Student: The target is an HTH hxlR-type domain-containing protein from Actinomycetes: MHTVPDLRAHGGADAFLRNCASRAVLDLLTNKWVCLVVGALRPGTMRFGELRRRLDGVTQKMLTQTLRDLERAGLVHRAVYPSVPPRVEYSLTPLGQNVAGLMDAIRVWSEEHIDDIRTAQEAYDTKAGEELQPV

The starting antibody Fv, numbered sequentially along its heavy (HC) and light (LC) chains, is: VH: EVKLDETGGGLVQPGRPMKLSCVASGFDISDRFMNWVRQSPEKGLEWVAQIAPFELFSETYYSDSVKGRFTISRDDSKSSVYLQMNNLRVEDMGIYYCTGLKRHTLYWGQGTSVTVSS VL: DVVMTQTPLSLPVSLGDQASISCRSSQSLQNFLGIILVRWYLQKPGQSPKVLIYKASNRASGVPDRFSGSGSGTDFTLKISRVEAEDLGVYFCSQRLTYQYTFGGGTKLEIK

Backbone model:
Amino acid sequence: MHTVPDLRAHGGADAFLRNCASRAVLDLLTNKWVCLVVGALRPGTMRFGELRRRLDGVTQKMLTQTLRDLERAGLVHRAVYPSVPPRVEYSLTPLGQNVAGLMDAIRVWSEEHIDDIRTAQEAYDTKAGEELQPV
Amino acid sequence: EVKLDETGGGLVQPGRPMKLSCVASGFDISDRFMNWVRQSPEKGLEWVAQIAPFELFSETYYSDSVKGRFTISRDDSKSSVYLQMNNLRVEDMGIYYCTGLKRHTLYWGQGTSVTVSS
Amino acid sequence: DVVMTQTPLSLPVSLGDQASISCRSSQSLQNFLGIILVRWYLQKPGQSPKVLIYKASNRASGVPDRFSGSGSGTDFTLKISRVEAEDLGVYFCSQRLTYQYTFGGGTKLEIK
């Protein structure tokens, strides 16, 4: 038995298994450009060019793929308006707004508790050092 | 000792730009959210903008009153946060504070005064 | 947007009195994770605000135990059990449900 339990032996989908549906969602939601696009769409509808200008360093290829992934996941709605040329707009769906709220809660929790985490890490590292020293 | 030191305020005419700077000492800002908050007699304390740490892609947030006109940025190598204010309006007048959270305490600088007058 | 309504606007007291300041939010301040990020601040003349209370009820480091915070949902209270001269100034509350802070309008604590 390796040092980490093999969660596949428990017969179910969970966030720690590669083929788990929950893991596929977590992989999507932790992607840099997914996070930034969802964040940029929080205030409202945007066009592709507006998103491209807002997201420093994004390539057209990467933004296109990110928007497709989000649309395929039901998190982003793509609206096409007939004009010359056609106007395309992106917005968060109700599910996308719900996910954005969860991401906000995680960010706020992290900001409030990073120093608590660091204090625990320091305590652990000090204890580990003491356990290695002869008494 | 945590110290946030705002500079760059002064007198400016409506429609003109101004850039504020905030330098932190005793406080590593590189993994912290940083904010600008302003204070005026008319509106009291009003949050203006926030920037996330690099590990959260330096994502930026703005109040509706400044969106499209103000840009928050950071330079962690200089322990600094900036607020580029374009197209200033009389209602933007006030004392601008830089803030950052450490150990549940929201630290505030001394503030820099922005006067918008024709 | 979340609105914080702070009362009273002015609170005259005698030294040694108990003081109580209220903030009410336009919506519940409990996020998905059940944490409530309400802070209380004291601002003295010519100074920036300084935190007294975080997470609605926790005293910041160095804050005397005569300061206490309470509340949940939409109603939050700061109490000072025995007002001292150094407690005079303007008190603010703030909330952070998401990335935005919003602040109460302030309460001036002053001597009768």
């Amino acid at each position: 038995m390796h040092t980490v339990p093999d969660l596949r032996a428990h017969g179910g989908a969970d966030a720690f298994l590669r083929n788990c549906a929950s893991r596929a969602v977590l992989d999507l939601l932790t992607n840099k450009w997914v996070c930034l696009v969802v964040g940029a769409l929080r205030p409202g509808t945007m066009r592709f060019g507006e998103l491209r200008r807002r997201l420093d360093g994004v390539t057209q290829k990467m933004l296109t793929q990110t928007l497709r992934d989000l649309e395929r996941a039901g998190l982003v709605h793509r609206a096409v308006y007939p004009s010359v040329p056609p106007r395309v707009e992106y917005s968060l769906t109700p599910l996308g707004q719900n996910v954005a709220g969860l991401m906000d809660a995680i960010r706020v929790w992290s900001e409030e508790h990073i120093d608590d985490i660091r204090t625990a890490q320091e305590a652990y590292d000090t204890k580990a050092g003491e356990e290695l020293q002869p008494v | 000792e945590v110290k946030l030191d705002e500079t760059g305020g002064g007198l400016v005419q409506p429609g003109r730009p101004m850039k504020l700077s905030c330098v932190a000492s005793g406080f590593d800002i590189s993994d912290r959210f940083m904010n600008w908050v302003r204070q005026s007699p008319e509106k009291g304390l009003e949050w203006v903008a926030q920037i996330a740490p690099f590990e959260l892609f330096s994502e930026t947030y703005y109040s509706d009153s400044v969106k499209g006109r103000f840009t928050i940025s950071r330079d962690d190598s200089k322990s600094s946060v900036y607020l580029q204010m374009n197209n200033l309006r009389v209602e933007d007048m006030g004392i601008y504070y830089c803030t950052g959270l450490k150990r549940h305490t929201l630290y505030w600088g001394q503030g820099t005064s922005v006067t918008v007058s024709s | 947007d979340v609105v914080m309504t702070q009362t009273p606007l002015s609170l005259p007291v005698s030294l040694g009195d108990q003081a109580s300041i209220s903030c009410r939010s336009s919506q519940s301040l409990q996020n998905f994770l059940g944490i409530i990020l309400v802070r209380w601040y004291l601002q003295k003349p010519g100074q920036s605000p300084k935190v007294l209370i975080y997470k609605a009820s926790n005293r910041a480091s160095g804050v005397p135990d005569r300061f206490s915070g309470s509340g949940s949902g939409t109603d939050f209270t700061l109490k000072i059990s025995r007002v001292e001269a150094e407690d005079l100034g303007v008190y603010f509350c703030s909330q952070r449900l998401t990335y935005q802070y919003t602040f109460g309008g302030g309460t001036k604590l002053e001597i009768k």

Tutor: All structures and effects here are model predictions, untested by experiment.

Student: What do HC F33Y and E59M do? In CDR-H1, F33 lies against target R107 and E111. In CDR-H2, E59 touches target L36 and forms a salt bridge with R107.

Tutor: This variant is expected to enhance affinity and becomes the baseline. HC Y33 keeps the ring contacts and adds a hydrogen bond to R107. HC M59 gives up the salt bridge but meets target L36, G39 and A40, a nonpolar patch that plausibly suits methionine. Either substitution could be responsible.

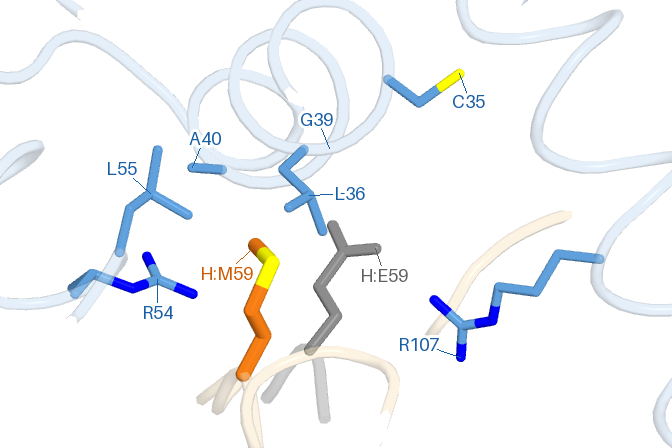
HC E59M is shown near target L36, G39 and R107, with the old side chain gray, the new one orange and target residues blue. These views use one predicted model apiece and draw its polar contacts as dashes; a bond that most other predictions lack is treated as absent in the text.

Student: Next come HC M59E, at that patch, and LC R96Y in CDR-L3. R96 pairs with target E111 but sits near the like-charged R107.

Tutor: A much weaker binder is expected, so the baseline stays. No reliable binding arrangement emerges, leaving no contacts to explain why.

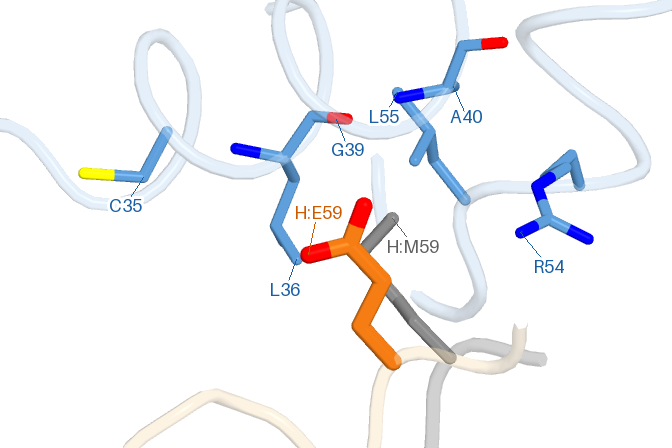
HC M59E is shown beside target L36, G39 and A40.

Student: What about HC Y33N, replacing the ring against target R107 and E111, with LC R96K at the E111 salt bridge?

Tutor: Affinity is expected to stay about level, and neither is kept. HC N33 leaves R107 but hydrogen-bonds to E111, while LC K96 preserves the salt bridge without the close approach to R107. Gains and losses may cancel.

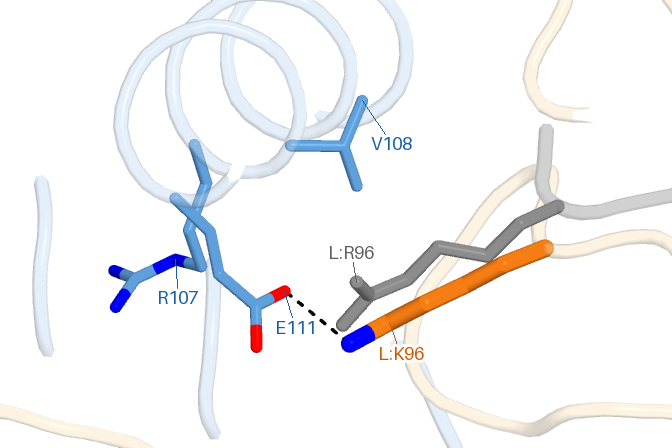
LC R96K is shown with target R107, V108 and E111.

Student: Suppose LC R96Y, again removing the E111 pairing, accompanies HC E55Y, a CDR-H2 position without steady target contact?

Tutor: That is expected to be a stronger binder, and both carry forward. The binder shifts: LC Y96 makes a backbone hydrogen bond to R107, HC Y55 grazes target S110 and I114, and HC D28 gains a salt bridge to target R118. Relieving repulsion near R107 may help. Since R96Y is tolerated here, M59E looks the likelier problem in the earlier pairing.

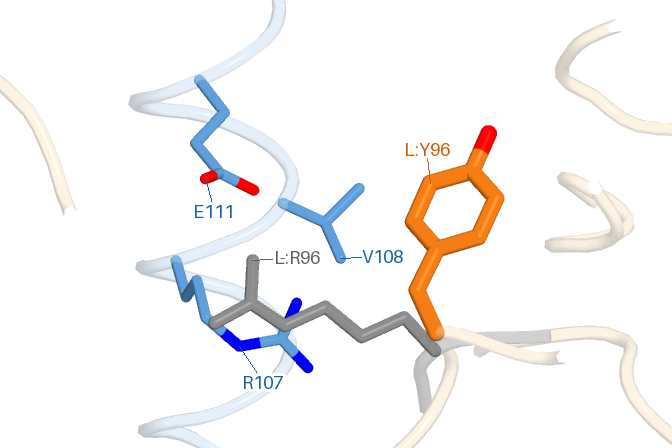
LC R96Y is shown with target R107, V108 and E111.

Student: And LC L37S with L97S? L37, in CDR-L1, rests on target V108, and L97, in CDR-L3, bonds to R107 through its backbone.

Tutor: Affinity is expected to rise, making this the baseline. The serines make only glancing contacts, but LC L33 now meets target W109, LC I35 meets V108 and LC K55 presses against E112. Smaller side chains perhaps let their neighbors settle closer.

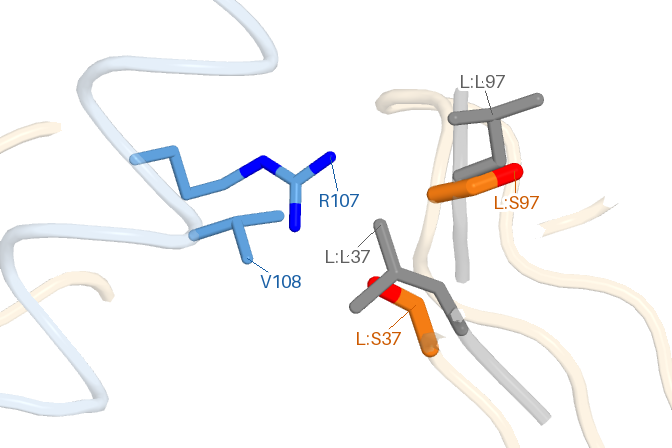
LC L97S and L37S are shown near target R107 and V108.

Student: How about HC D28F and LC L33I? D28, in CDR-H1, pairs with target R118, and L33, in CDR-L1, leans on W109.

Tutor: They are expected to reduce affinity and are dropped. Each still touches its partner, but the salt bridge goes, and CDR-H2 loses contact with target N31 and C35. Whether charge or altered shape matters more is unclear.

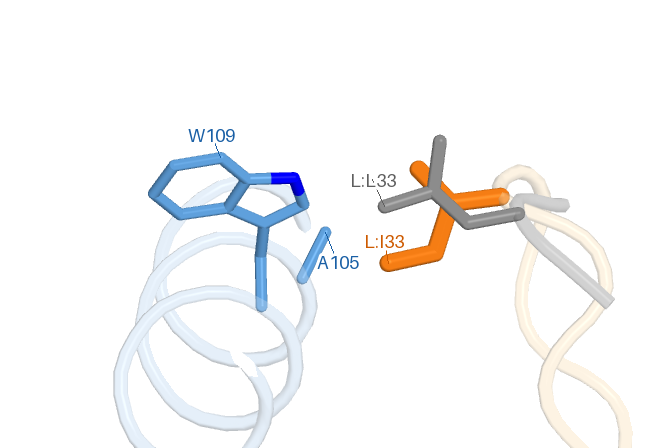
LC L33I is shown beside target A105 and W109.

Student: Then HC D31S and Q50Y? D31, in CDR-H1, touches target I114 and pairs with R118, while Q50, in CDR-H2, just brushes R107.

Tutor: Weaker binding is expected, so the baseline holds. HC S31 trades the salt bridge for a hydrogen bond, and HC Y50 lies against R107 and hydrogen-bonds to it. Those added contacts evidently do not ensure a better fit.

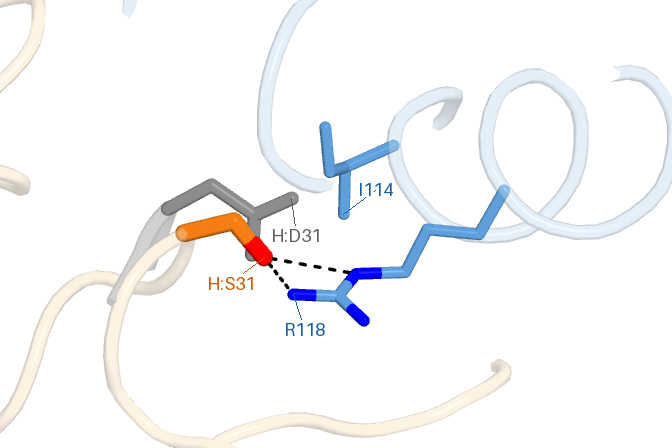
HC D31S is shown with target I114 and R118.

Student: What if HC Q50Y, at the edge of R107, joins HC Y33D, replacing the ring over R107 and E111?

Tutor: The pair is expected to reduce affinity sharply and is discarded. HC D33 forms a salt bridge with R107 but also sits near the negative E111, while HC Y50 hardly reaches R107. Neutral asparagine was tolerated at 33 in an earlier variant, so repulsion is a plausible contributor.

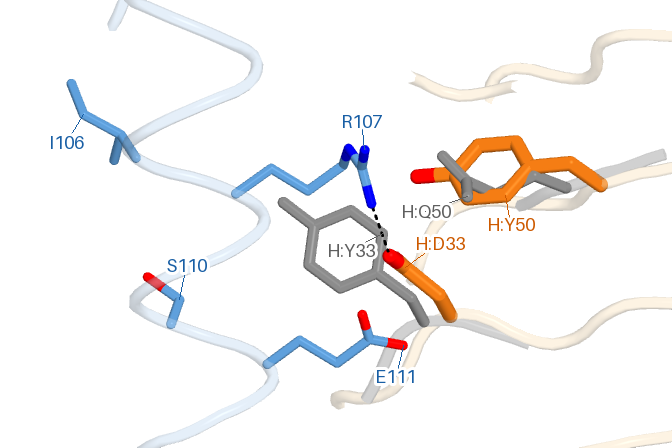
HC Y33D and Q50Y are shown near target R107 and E111.

Student: Consider HC S30F and F57W. S30, in CDR-H1, skims target R118, and F57, in CDR-H2, nestles among target T30, N31, K32, C35 and L36.

Tutor: This is expected to be a weaker binder and is set aside. HC F30 finds no steady partner. HC W57 keeps K32 and L36 but otherwise moves toward target W33, L55 and D56, and HC T60 loses a hydrogen bond to target R54. Tryptophan may be too large for phenylalanine's niche.

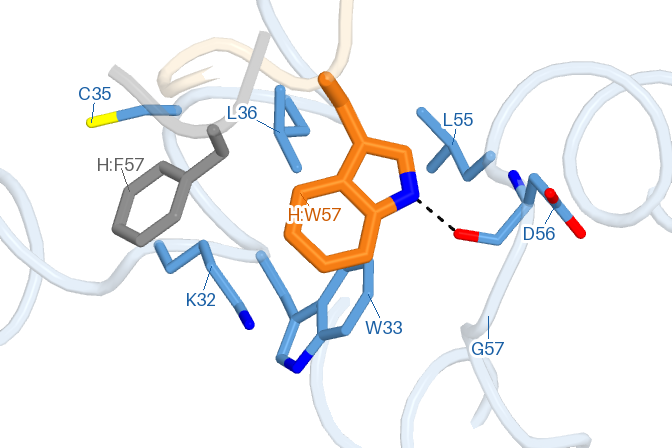
HC F57W is shown among target K32, W33, L36, L55 and D56.

Student: What of HC H104K in CDR-H3 and LC K55Q in CDR-L2? Both old residues touch target E112, K55 through a salt bridge.

Tutor: Affinity is expected to fall, and neither stays. LC Q55 offers a hydrogen bond instead, and HC K104 scarcely reaches E112. Moving the positive charge apparently fails to replace the original pairing.

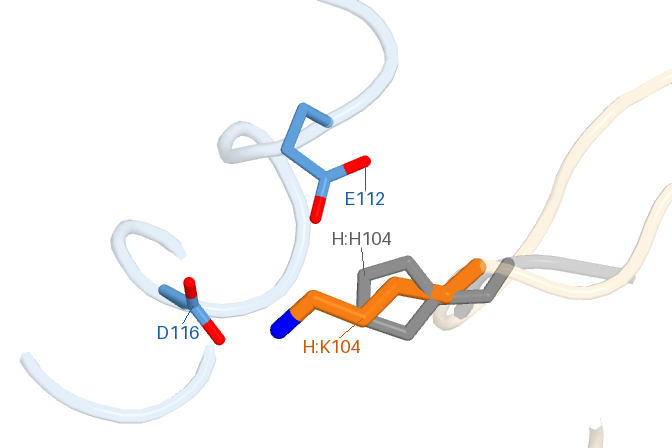
HC H104K is shown with target E112 and D116.

Student: And LC Y96G with S97F? Y96 bonds to R107 through its backbone, and S97 lightly touches target D104 and R107.

Tutor: The expectation is a weaker binder, leaving the baseline unchanged. The backbone bond survives and LC F97 gains little, so contacts don't explain it. Glycine's flexibility or phenylalanine's bulk might unsettle the loop.

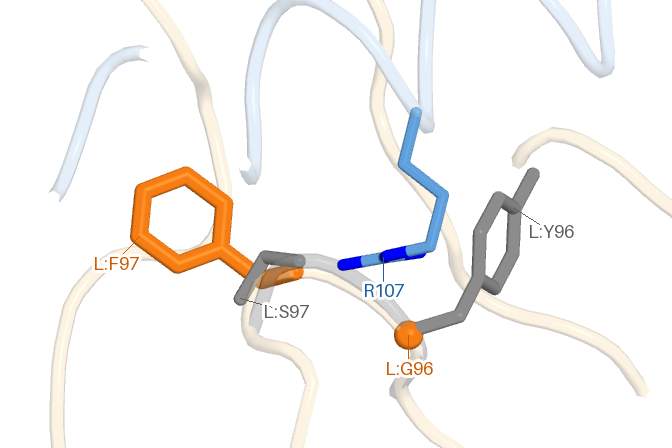
LC Y96G and S97F are shown near target R107.

Student: HC D28 and D31 both pair with target R118, and D31 also touches I114. What happens with D28S and D31G?

Tutor: Little change in affinity is expected, and the baseline is retained. The salt bridges vanish, while HC S30 gains a backbone hydrogen bond to R118 and HC Y55 bonds to S110. The acids thus seem dispensable, suggesting that the earlier D28F and D31S variants suffered from something besides lost charge, such as bulk at HC 28 or 50.

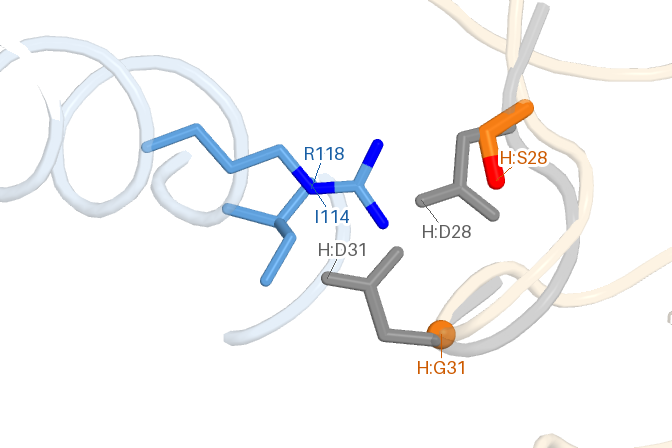
HC D31G and D28S are shown with target I114 and R118.

Student: How do HC S30G and Y33H fare, with S30 skimming R118 and Y33 covering R107 and E111?

Tutor: They are expected to leave affinity much the same and are not adopted. HC G30 has no steady contact, while HC H33 covers the same residues as tyrosine. Another flat ring seems adequate there.

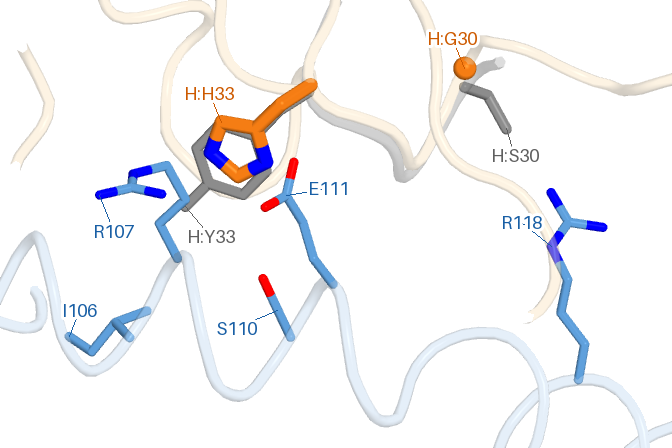
HC Y33H and S30G are shown with target R107, E111 and R118.

Student: What about HC L101Y and LC R39L? L101, in CDR-H3, rests against target E111, and R39, in CDR-L1, has no steady target contact.

Tutor: A far weaker binder is expected, so both are rejected. HC Y101 adds a hydrogen bond to E112 and LC L39 stays out of contact, but HC F57 and M59 lose target C35. The larger ring may displace the binder, or R39 may support the loops or complement the acidic surface nearby.

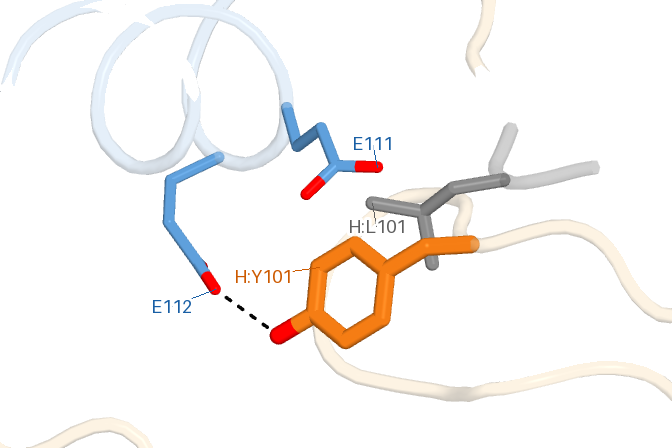
HC L101Y is shown beside target E111 and E112.

Student: And LC K55Y with S97I? K55 pairs with E112, and S97 brushes D104 and R107.

Tutor: These are expected to reduce affinity greatly and are not kept. LC Y55 touches E112 without a salt bridge, and LC I97 only grazes target D104 and V108. This fits a preference for lysine at 55 and a small residue at 97, though neither is isolated.

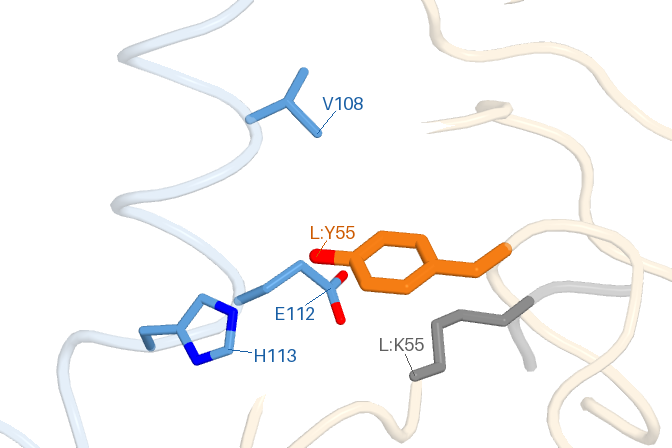
LC K55Y is shown near target V108, E112 and H113.

Student: Which design comes out best overall?

Tutor: The one with HC F33Y, E55Y and E59M plus LC L37S, R96Y and L97S, expected to bind far more strongly than the start: VH: EVKLDETGGGLVQPGRPMKLSCVASGFDISDRYMNWVRQSPEKGLEWVAQIAPFYLFSMTYYSDSVKGRFTISRDDSKSSVYLQMNNLRVEDMGIYYCTGLKRHTLYWGQGTSVTVSS VL: DVVMTQTPLSLPVSLGDQASISCRSSQSLQNFLGIISVRWYLQKPGQSPKVLIYKASNRASGVPDRFSGSGSGTDFTLKISRVEAEDLGVYFCSQYSTYQYTFGGGTKLEIK

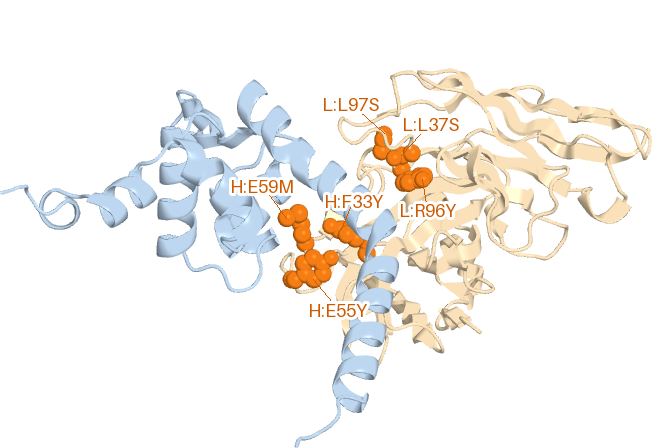
The final complex shows the target in pale blue, the binder in pale orange and side chains differing from the start as orange spheres.

Student: So what does this target want from a binder?

Tutor: The predictions favor nonpolar side chains against its helices: HC F57 and M59 around target C35 and L36, and LC F32, L33 and I35 along A105, V108 and W109. At the adjacent, oppositely charged R107 and E111, they favor neutral partners, such as tyrosine or histidine at HC 33, leucine at HC 101 and tyrosine at LC 96, with CDR-L3 hydrogen-bonding to R107. Positive charge suits target E112, through LC K55, and D115, through HC R32, whereas acids facing R118 appear optional.

They favor serine at LC 37 and 97, and argue against acids at HC 33 and 59, larger rings at HC 50, 57 and 101, and losing LC K55. Because substitutions come in pairs, each single-position preference remains an inference.